The target is an SDR family NAD(P)-dependent oxidoreductase from Paenibacillus, possibly one domain of it: MKNKVVIVTGAGTGLGKAVAIKLAEEGAQVVLVGRRKEKLQDVAQIIKNSGGQSLIIPADITDQDDVQRLRDQVLEQTGRIDVLINNAQGVQVRTSPFMI
The starting binder is an antibody Fv, its heavy chain marked H: and its light chain L:, each numbered sequentially from its first residue: VH: QVQLQESGPGLVKPSETLSLTCTVSGGSMSLFNPIWGWIRQPPGKGLEWIGSIDSSGNTNYNPSLKSRVTISVDTSKNQFSLKMNSMTAADTAVYYCARIAQLGGGPLGRRPQPMFFYWGQGTLVTVSS VL: QSALTQPPSVSGAPGQRVAISCTGSSANIGAGNAVHWYQQLPRTAPKLLIYGNDWRPSGVPDRFSGSQSGTSASLVITGLQPEDEADYFCQSYDDSLEALVFGTGTKVTVL

The two are predicted to dock like this:
Amino acid sequence: MKNKVVIVTGAGTGLGKAVAIKLAEEGAQVVLVGRRKEKLQDVAQIIKNSGGQSLIIPADITDQDDVQRLRDQVLEQTGRIDVLINNAQGVQVRTSPFMI
Amino acid sequence: QVQLQESGPGLVKPSETLSLTCTVSGGSMSLFNPIWGWIRQPPGKGLEWIGSIDSSGNTNYNPSLKSRVTISVDTSKNQFSLKMNSMTAADTAVYYCARIAQLGGGPLGRRPQPMFFYWGQGTLVTVSS
Amino acid sequence: QSALTQPPSVSGAPGQRVAISCTGSSANIGAGNAVHWYQQLPRTAPKLLIYGNDWRPSGVPDRFSGSQSGTSASLVITGLQPEDEADYFCQSYDDSLEALVFGTGTKVTVL
Repeated sequence: MKNKVVIVTGAGTGLGKAVAIKLAEEGAQVVLVGRRKEKLQDVAQIIKNSGGQSLIIPADITDQDDVQRLRDQVLEQTGRIDVLINNAQGVQVRTSPFMI
Repeated sequence: QVQLQESGPGLVKPSETLSLTCTVSGGSMSLFNPIWGWIRQPPGKGLEWIGSIDSSGNTNYNPSLKSRVTISVDTSKNQFSLKMNSMTAADTAVYYCARIAQLGGGPLGRRPQPMFFYWGQGTLVTVSS
Repeated sequence: QSALTQPPSVSGAPGQRVAISCTGSSANIGAGNAVHWYQQLPRTAPKLLIYGNDWRPSGVPDRFSGSQSGTSASLVITGLQPEDEADYFCQSYDDSLEALVFGTGTKVTVL
């Protein structure tokens, strides 16, 4: 996962949080996505304390305009998107054929 | 938002070396090892990729131009540059610098799919005696 | 010789639909390499219009759409507007040339 940019939705709590922390330990650049910024900040601090890298983008992934903005911001800030891990229950996120 | 601006001479004599600089503002050149590119467009014609460099200094060149091209980066000045040797009239073009972004690559080993995410305004370089 | 071929021009009246083809090969689009599209308004730099075959950046109207099938790609403009009059370029990666390649370009004229 080294130097890969991985978007994790629902990253502020539960399985999404655990997955985000694990991916950062494996060298990924983790983009933390969720609606509540304060929860994402807690995860980002854990990742920072372990020497990992992360980026916080609060977003409502049920809103197509927010998903478009999320993609733009990830590309603007990191220059790449490699993987999407969709952890949000019951949510459809439009993806390119190059995101799984 | 990142902004890019080309600078350098607009006139180059045949057989001489073109030297252009791109100044980057509104963002970091070092965070996440961004990739920067050069593209050219002869007047009234299409676009040609010249090469790219990441902020660590790793380069990729268009094989058709590689023997004449050197791209470099100076992150302390927020700049990257293009040198092209042995200029001829066929090299007359608008030269653009750009921020490159990529899709794919993931754990499945897919080839990165580069795109030119932001462009400078371009600078016309004329090769004439 | 271009690896990606586009029609030199297409035209339509305001409100009509136009389509721009980008014809590649097994070495580029047919290898599964993504297609990106750029709009170049008169006397300006190109601007990213579509990336990853069919994604729009923020600020690009939804009347612009992209698609890919086989060795080719297409950009469609619906509800054609006067401000859409520009040159349009596709772009991909060519495995054989080991290079980023642009299409030959298409001038869209609004009648």
Every structure here is modelled, and every effect on binding is a computed prediction that no experiment has tested.

What happens when the starting design takes H:Gly104Asp and H:Leu108Phe, both in the long CDR-H3 loop?

Result: predicted affinity decreases sharply, and the starting design remains the current lead. H:Gly104 pairs backbone to backbone with the target's Ile81. H:Asp104 instead forms a salt bridge with Arg80 but sits close to Asp82, and repulsion between those like charges may be part of the cost. Position 108 makes only slight contact before and after, and L:Ala34 loses its packing on Phe98.

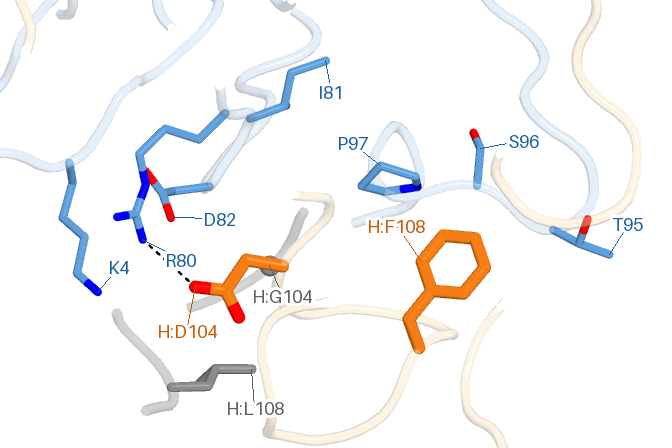
H:Gly104Asp and H:Leu108Phe near the target's Arg80, Ile81 and Asp82, with the old side chains in gray, the new ones in orange and the target's residues in blue. Throughout, dashed lines are the polar contacts of just the one model drawn; the text counts only contacts that most of the models share.

How does the design respond to H:Phe32Asn in CDR-H1 together with L:Trp55Phe in CDR-L2?

Result: the pair is predicted to boost binding, and this variant becomes the current lead. H:Phe32 packed on the target's Gln29 and Thr78; H:Asn32 keeps Thr78 and hydrogen-bonds to the backbone of Gln77, so a polar side chain probably suits this polar patch. L:Phe55 still packs on Arg71, Ser96 and Met99, trading Thr95 for Arg94. Nearby, L:Asp54 gains a salt bridge with Arg94.

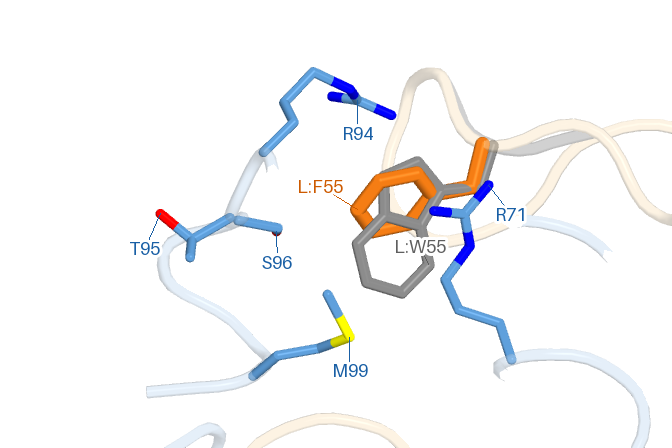
L:Trp55Phe beside the target's Arg71, Arg94, Thr95, Ser96 and Met99.

Can CDR-H3 accept H:Gly106Ser and H:Arg110Pro?

Result: predicted affinity is lower, so the current lead stays. H:Arg110 packed on the target's Phe98, while H:Pro110 has no steady contact, perhaps because proline is too short to reach. Position 106 touches the target only lightly either way. H:Gln113 and L:Ala34 also lose Phe98, and L:Phe55 loses Met99.

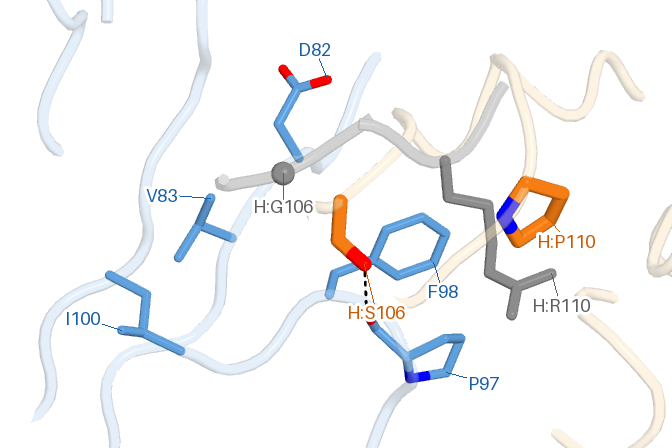
H:Gly106Ser and H:Arg110Pro near the target's Asp82, Pro97 and Phe98.

What do H:Gly105Lys and H:Phe117Val do, again in CDR-H3?

Result: this variant is predicted to be badly damaging, and the current lead is kept. H:Phe117 packed on the target's Leu75 and Glu76, and H:Gly105 made slight contact with Asp82. The model doesn't place the variant confidently, so its new contacts can't be read. Valine's smaller side chain may cover Leu75 less well.

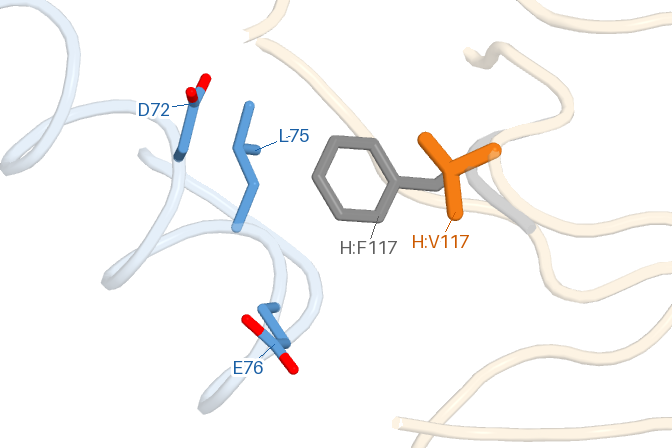
H:Phe117Val near the target's Asp72, Leu75 and Glu76.

And H:Asn32Asp in CDR-H1 with H:Ala101Ile in CDR-H3?

Result: predicted affinity falls by a large margin, leaving the current lead in place. H:Asn32 had its hydrogen bond to the backbone of Gln77, and H:Ala101 packed on Gly79. Here too the variant has no trustworthy placement. Isoleucine's added bulk against Gly79 is one possible cause, though the two edits can't be separated.

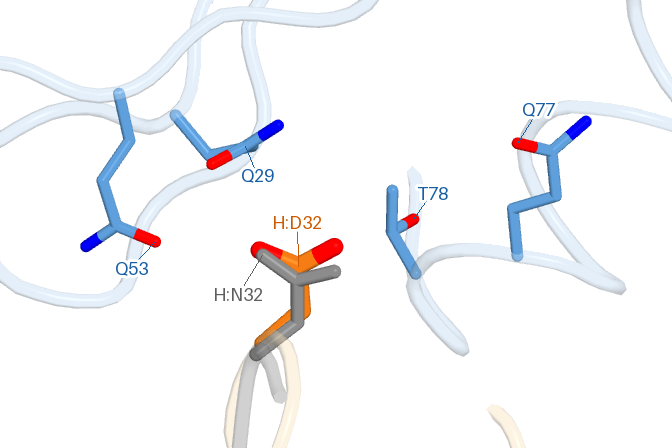
H:Asn32Asp, with the variant laid onto the earlier design's pose, near the target's Gln29, Gln53, Gln77 and Thr78.

What if position 32 becomes lysine, H:Asn32Lys, alongside H:Leu108Lys in CDR-H3?

Result: predicted affinity increases, and this variant is the new current lead. H:Lys32 gives up Gln77 and Thr78 to hydrogen-bond with and pack on the target's Gln53, which lysine's greater length may allow. Position 108 has no steady contact before or after. Elsewhere H:Asn33 gains Arg80, H:Leu103 gains Pro97 and H:Tyr118 gains a hydrogen bond to Glu76, while L:Tyr51 loses its hydrogen bond to Arg71 and L:Phe55 loses Met99.

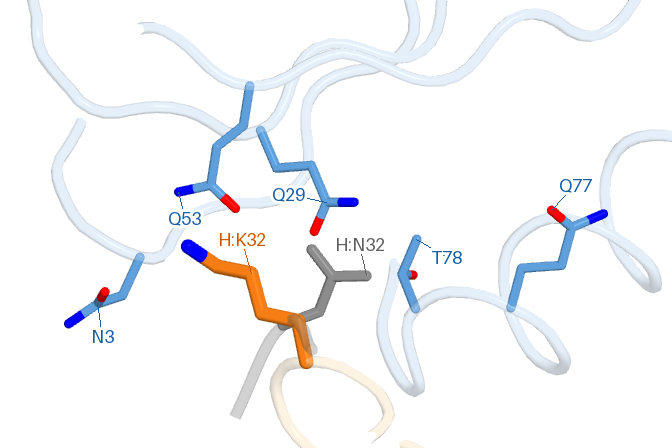
H:Asn32Lys near the target's Asn3, Gln53, Gln77 and Thr78.

How does CDR-L2 fare with L:Asp54Ser and L:Phe55Asn?

Result: the pair is predicted to diminish binding greatly, and the current lead holds. L:Asp54 loses its salt bridge with Arg94, as L:Ser54 only grazes Met99. L:Phe55 packed on Arg71, Arg94, Thr95, Ser96 and Pro97; L:Asn55 offers hydrogen bonds to the backbones of Phe98 and Ile100 instead. Those bonds probably don't repay the lost charge pairing and aromatic surface.

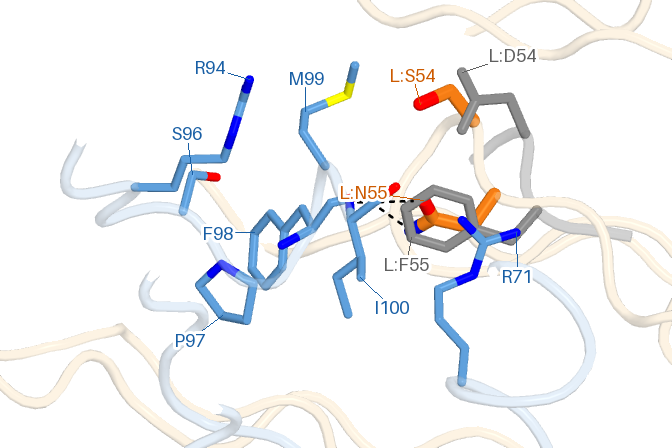
L:Asp54Ser and L:Phe55Asn near the target's Arg71, Arg94, Ser96 and Phe98.

Does H:Phe117Pro in CDR-H3 work with L:Pro57Tyr in CDR-L2?

Result: predicted affinity is far lower, and the current lead is unchanged. H:Pro117 has no steady contact where phenylalanine packed on Leu75 and Glu76, likely because proline offers less surface. L:Pro57's backbone hydrogen bond to Gln68 gives way to slight contact from L:Tyr57. H:Asn33, H:Leu103 and the hydrogen bond from H:Tyr118 also lose their partners.

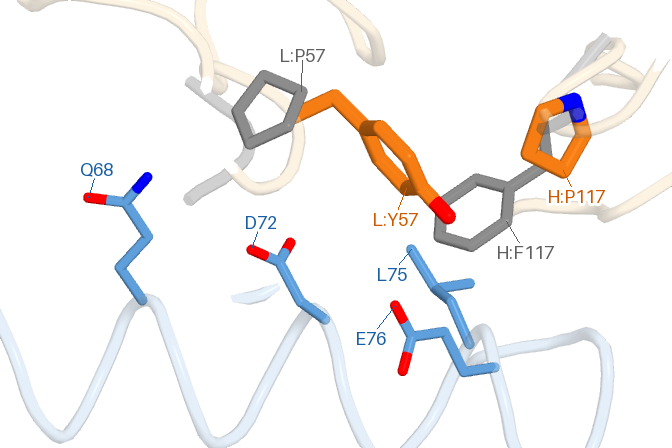
H:Phe117Pro and L:Pro57Tyr near the target's Gln68, Asp72, Leu75 and Glu76.

What follows from H:Asn33Tyr in CDR-H1 and L:Tyr51Ile, in the light-chain framework?

Result: this variant is predicted to be strongly damaging, so the current lead carries on. H:Tyr33 actually gains contact, packing on Asn3 and Val5 as well as Arg80. L:Tyr51, though, hydrogen-bonded to Asp72 and packed on Leu75, and isoleucine, which can't make that bond, only brushes Leu75. H:Arg110 and H:Gln113 lose Phe98, and L:Asp54 loses Arg94.

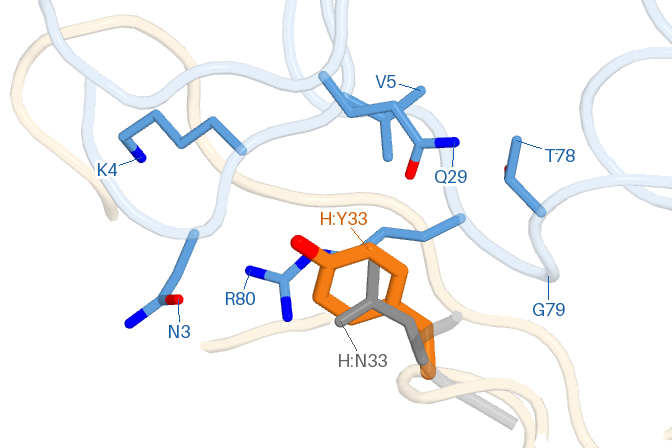
H:Asn33Tyr near the target's Asn3, Val5 and Arg80.

Would H:Met115Arg and H:Phe117Thr suit CDR-H3?

Result: a large drop in predicted affinity, with the current lead retained. Both original side chains packed on the target's Leu75, and H:Phe117 also on Glu76. The variant's placement is too uncertain to read, but a charged and a small polar side chain are probably poor partners for leucine.

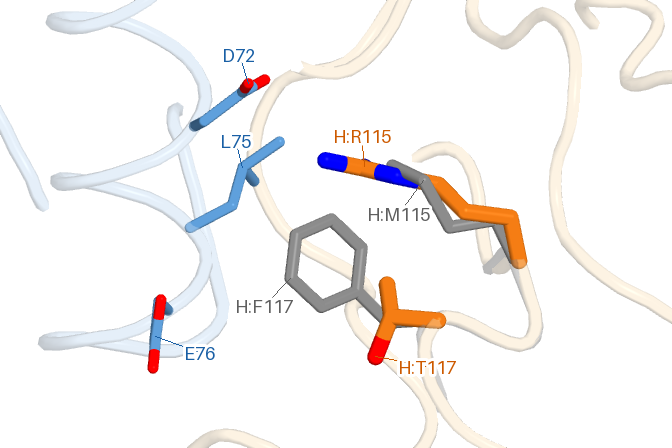
H:Met115Arg and H:Phe117Thr, with the variant laid onto the earlier design's pose, near the target's Asp72, Leu75 and Glu76.

What about H:Leu103Glu in CDR-H3 and L:Ser58Leu in CDR-L2?

Result: predicted affinity decreases heavily, and the current lead survives. On contacts alone this is surprising: H:Glu103 leaves Pro97 but gains a salt bridge with Arg71 and a hydrogen bond to Ser96. L:Leu58 packs on Asp65 and Arg69 and keeps its backbone hydrogen bond to Asp72, losing the side-chain one. The contacts don't clearly explain the size of the loss.

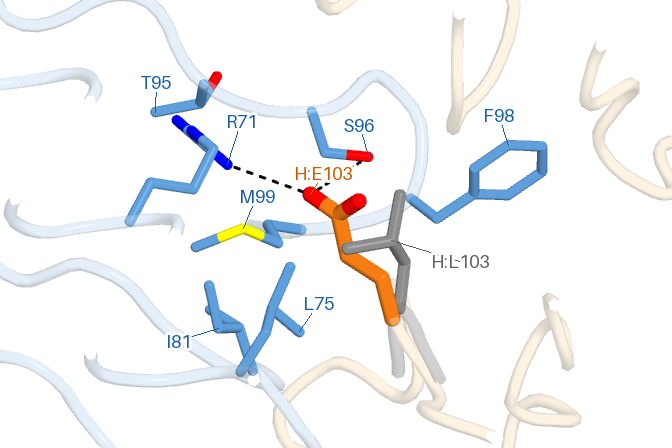
H:Leu103Glu near the target's Arg71, Thr95 and Ser96.

Can H:Gly104Gln and H:Tyr118Phe improve CDR-H3?

Result: they are predicted to be very damaging together, and the current lead stands. H:Gln104 packs on Asp82 but loses the backbone pairing with Ile81, possibly because glycine's lack of a side chain lets the strands come close. H:Phe118 still packs on Glu76 without tyrosine's hydrogen bond. H:Gly106, H:Arg110 and L:Asp54 lose contacts too.

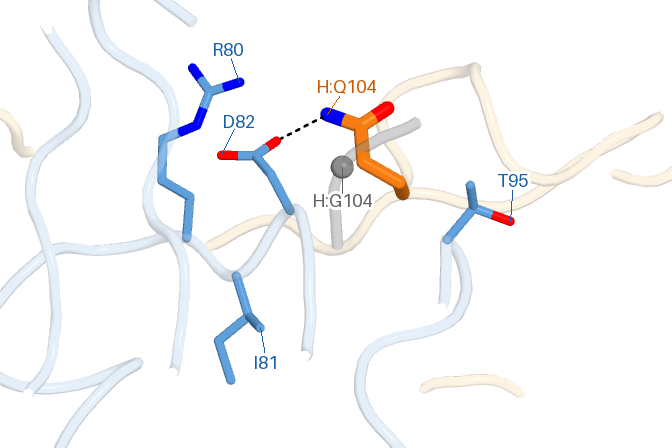
H:Gly104Gln near the target's Arg80, Ile81 and Asp82.

How do H:Asn33Lys in CDR-H1 and H:Phe117Met in CDR-H3 compare with the lead?

Result: predicted affinity is lower, though not drastically, and the current lead remains. H:Met117 keeps its packing on Leu75 and Glu76. H:Lys33 loses Arg80, plausibly because two positive charges repel.

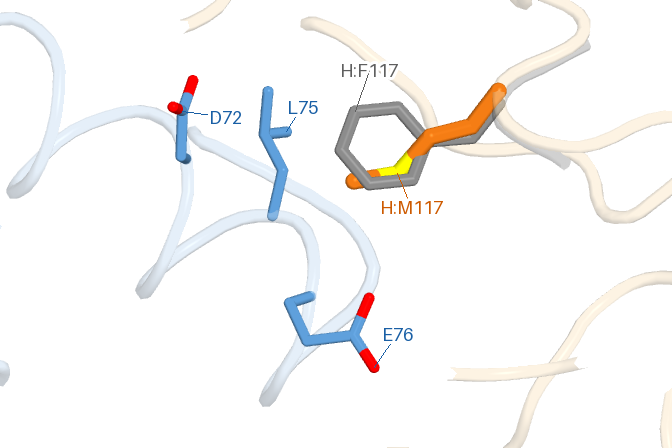
H:Phe117Met near the target's Asp72, Leu75 and Glu76.

Do H:Arg110His in CDR-H3 and L:Gly32Ala in CDR-L1 matter?

Result: the pair is predicted to be tolerated, with affinity about the same, so the current lead isn't replaced. H:His110 loses Phe98, and position 32 of the light chain barely meets Phe98 either way. H:Leu103 and H:Gly106 also lose contacts, and nothing in the model shows what compensates.

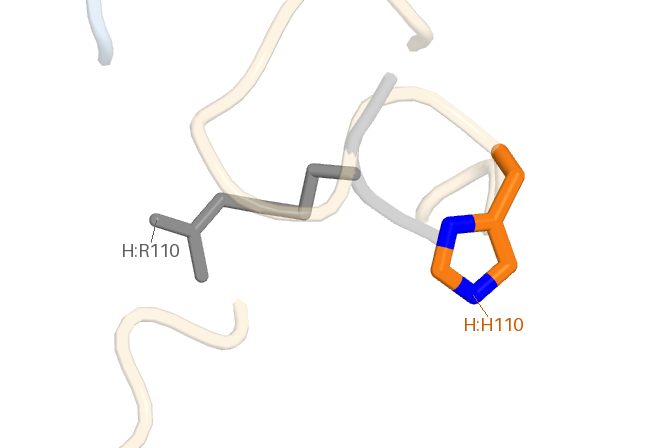
H:Arg110His, with the old binder laid onto the new pose and no target residue close enough to be drawn.

What happens when H:Gly106Ser returns, now with H:Met115Phe, both in CDR-H3?

Result: the variant is predicted to be advantageous and becomes the current lead. H:Ser106 gives up a backbone pairing with Asp82 and finds no steady contact. H:Phe115 still packs on Leu75, where a flat aromatic ring may suit the greasy leucine better, though the edits weren't tested apart.

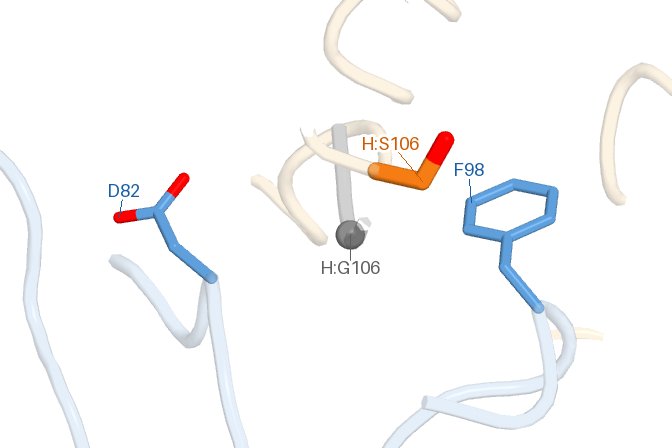
H:Gly106Ser near the target's Asp82 and Phe98.

This last variant is the best overall, with predicted affinity far above the starting design's: VH: QVQLQESGPGLVKPSETLSLTCTVSGGSMSLKNPIWGWIRQPPGKGLEWIGSIDSSGNTNYNPSLKSRVTISVDTSKNQFSLKMNSMTAADTAVYYCARIAQLGGSPKGRRPQPFFFYWGQGTLVTVSS VL: QSALTQPPSVSGAPGQRVAISCTGSSANIGAGNAVHWYQQLPRTAPKLLIYGNDFRPSGVPDRFSGSQSGTSASLVITGLQPEDEADYFCQSYDDSLEALVFGTGTKVTVL

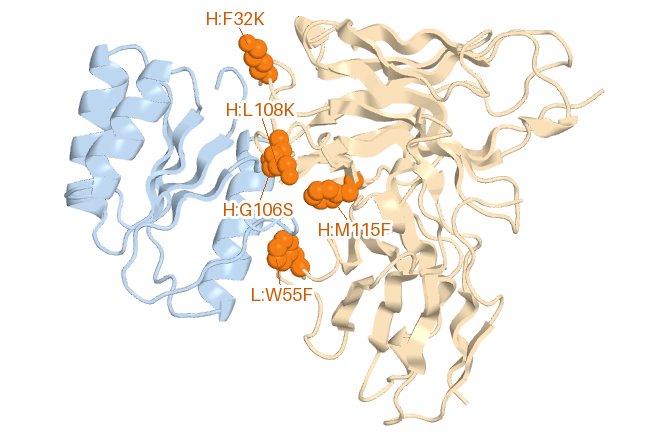
The whole final complex, target in pale blue and binder in pale orange, with the side chains that differ from the start as orange spheres.

What does this target want from a binder? Almost every edit was tested in a pair, so these lessons are what the predictions favor. Around Leu75 and Glu76, they favor phenylalanine at H:117, where valine, proline, threonine and methionine all came with losses, the smallest with methionine. They also favor phenylalanine at H:115 and tyrosine at H:118. Glycine at H:104 keeps the backbone pairing with Ile81, and both larger side chains tried there came with large losses.

At H:32, near polar residues, asparagine and then lysine came with gains and aspartate with a large loss. Asparagine seems best kept at H:33, beside Arg80. On the light chain, the predictions favor an acid at L:54 for Arg94, phenylalanine at L:55, tyrosine at L:51, and the original L:57 and L:58 facing Gln68 and Asp72. H:110 looks more forgiving, since histidine was tolerated. The things to avoid are negative charge near Asp82, positive charge near Arg80, and small or polar replacements against Leu75. New contacts alone are a poor guide, as H:Leu103Glu with L:Ser58Leu shows.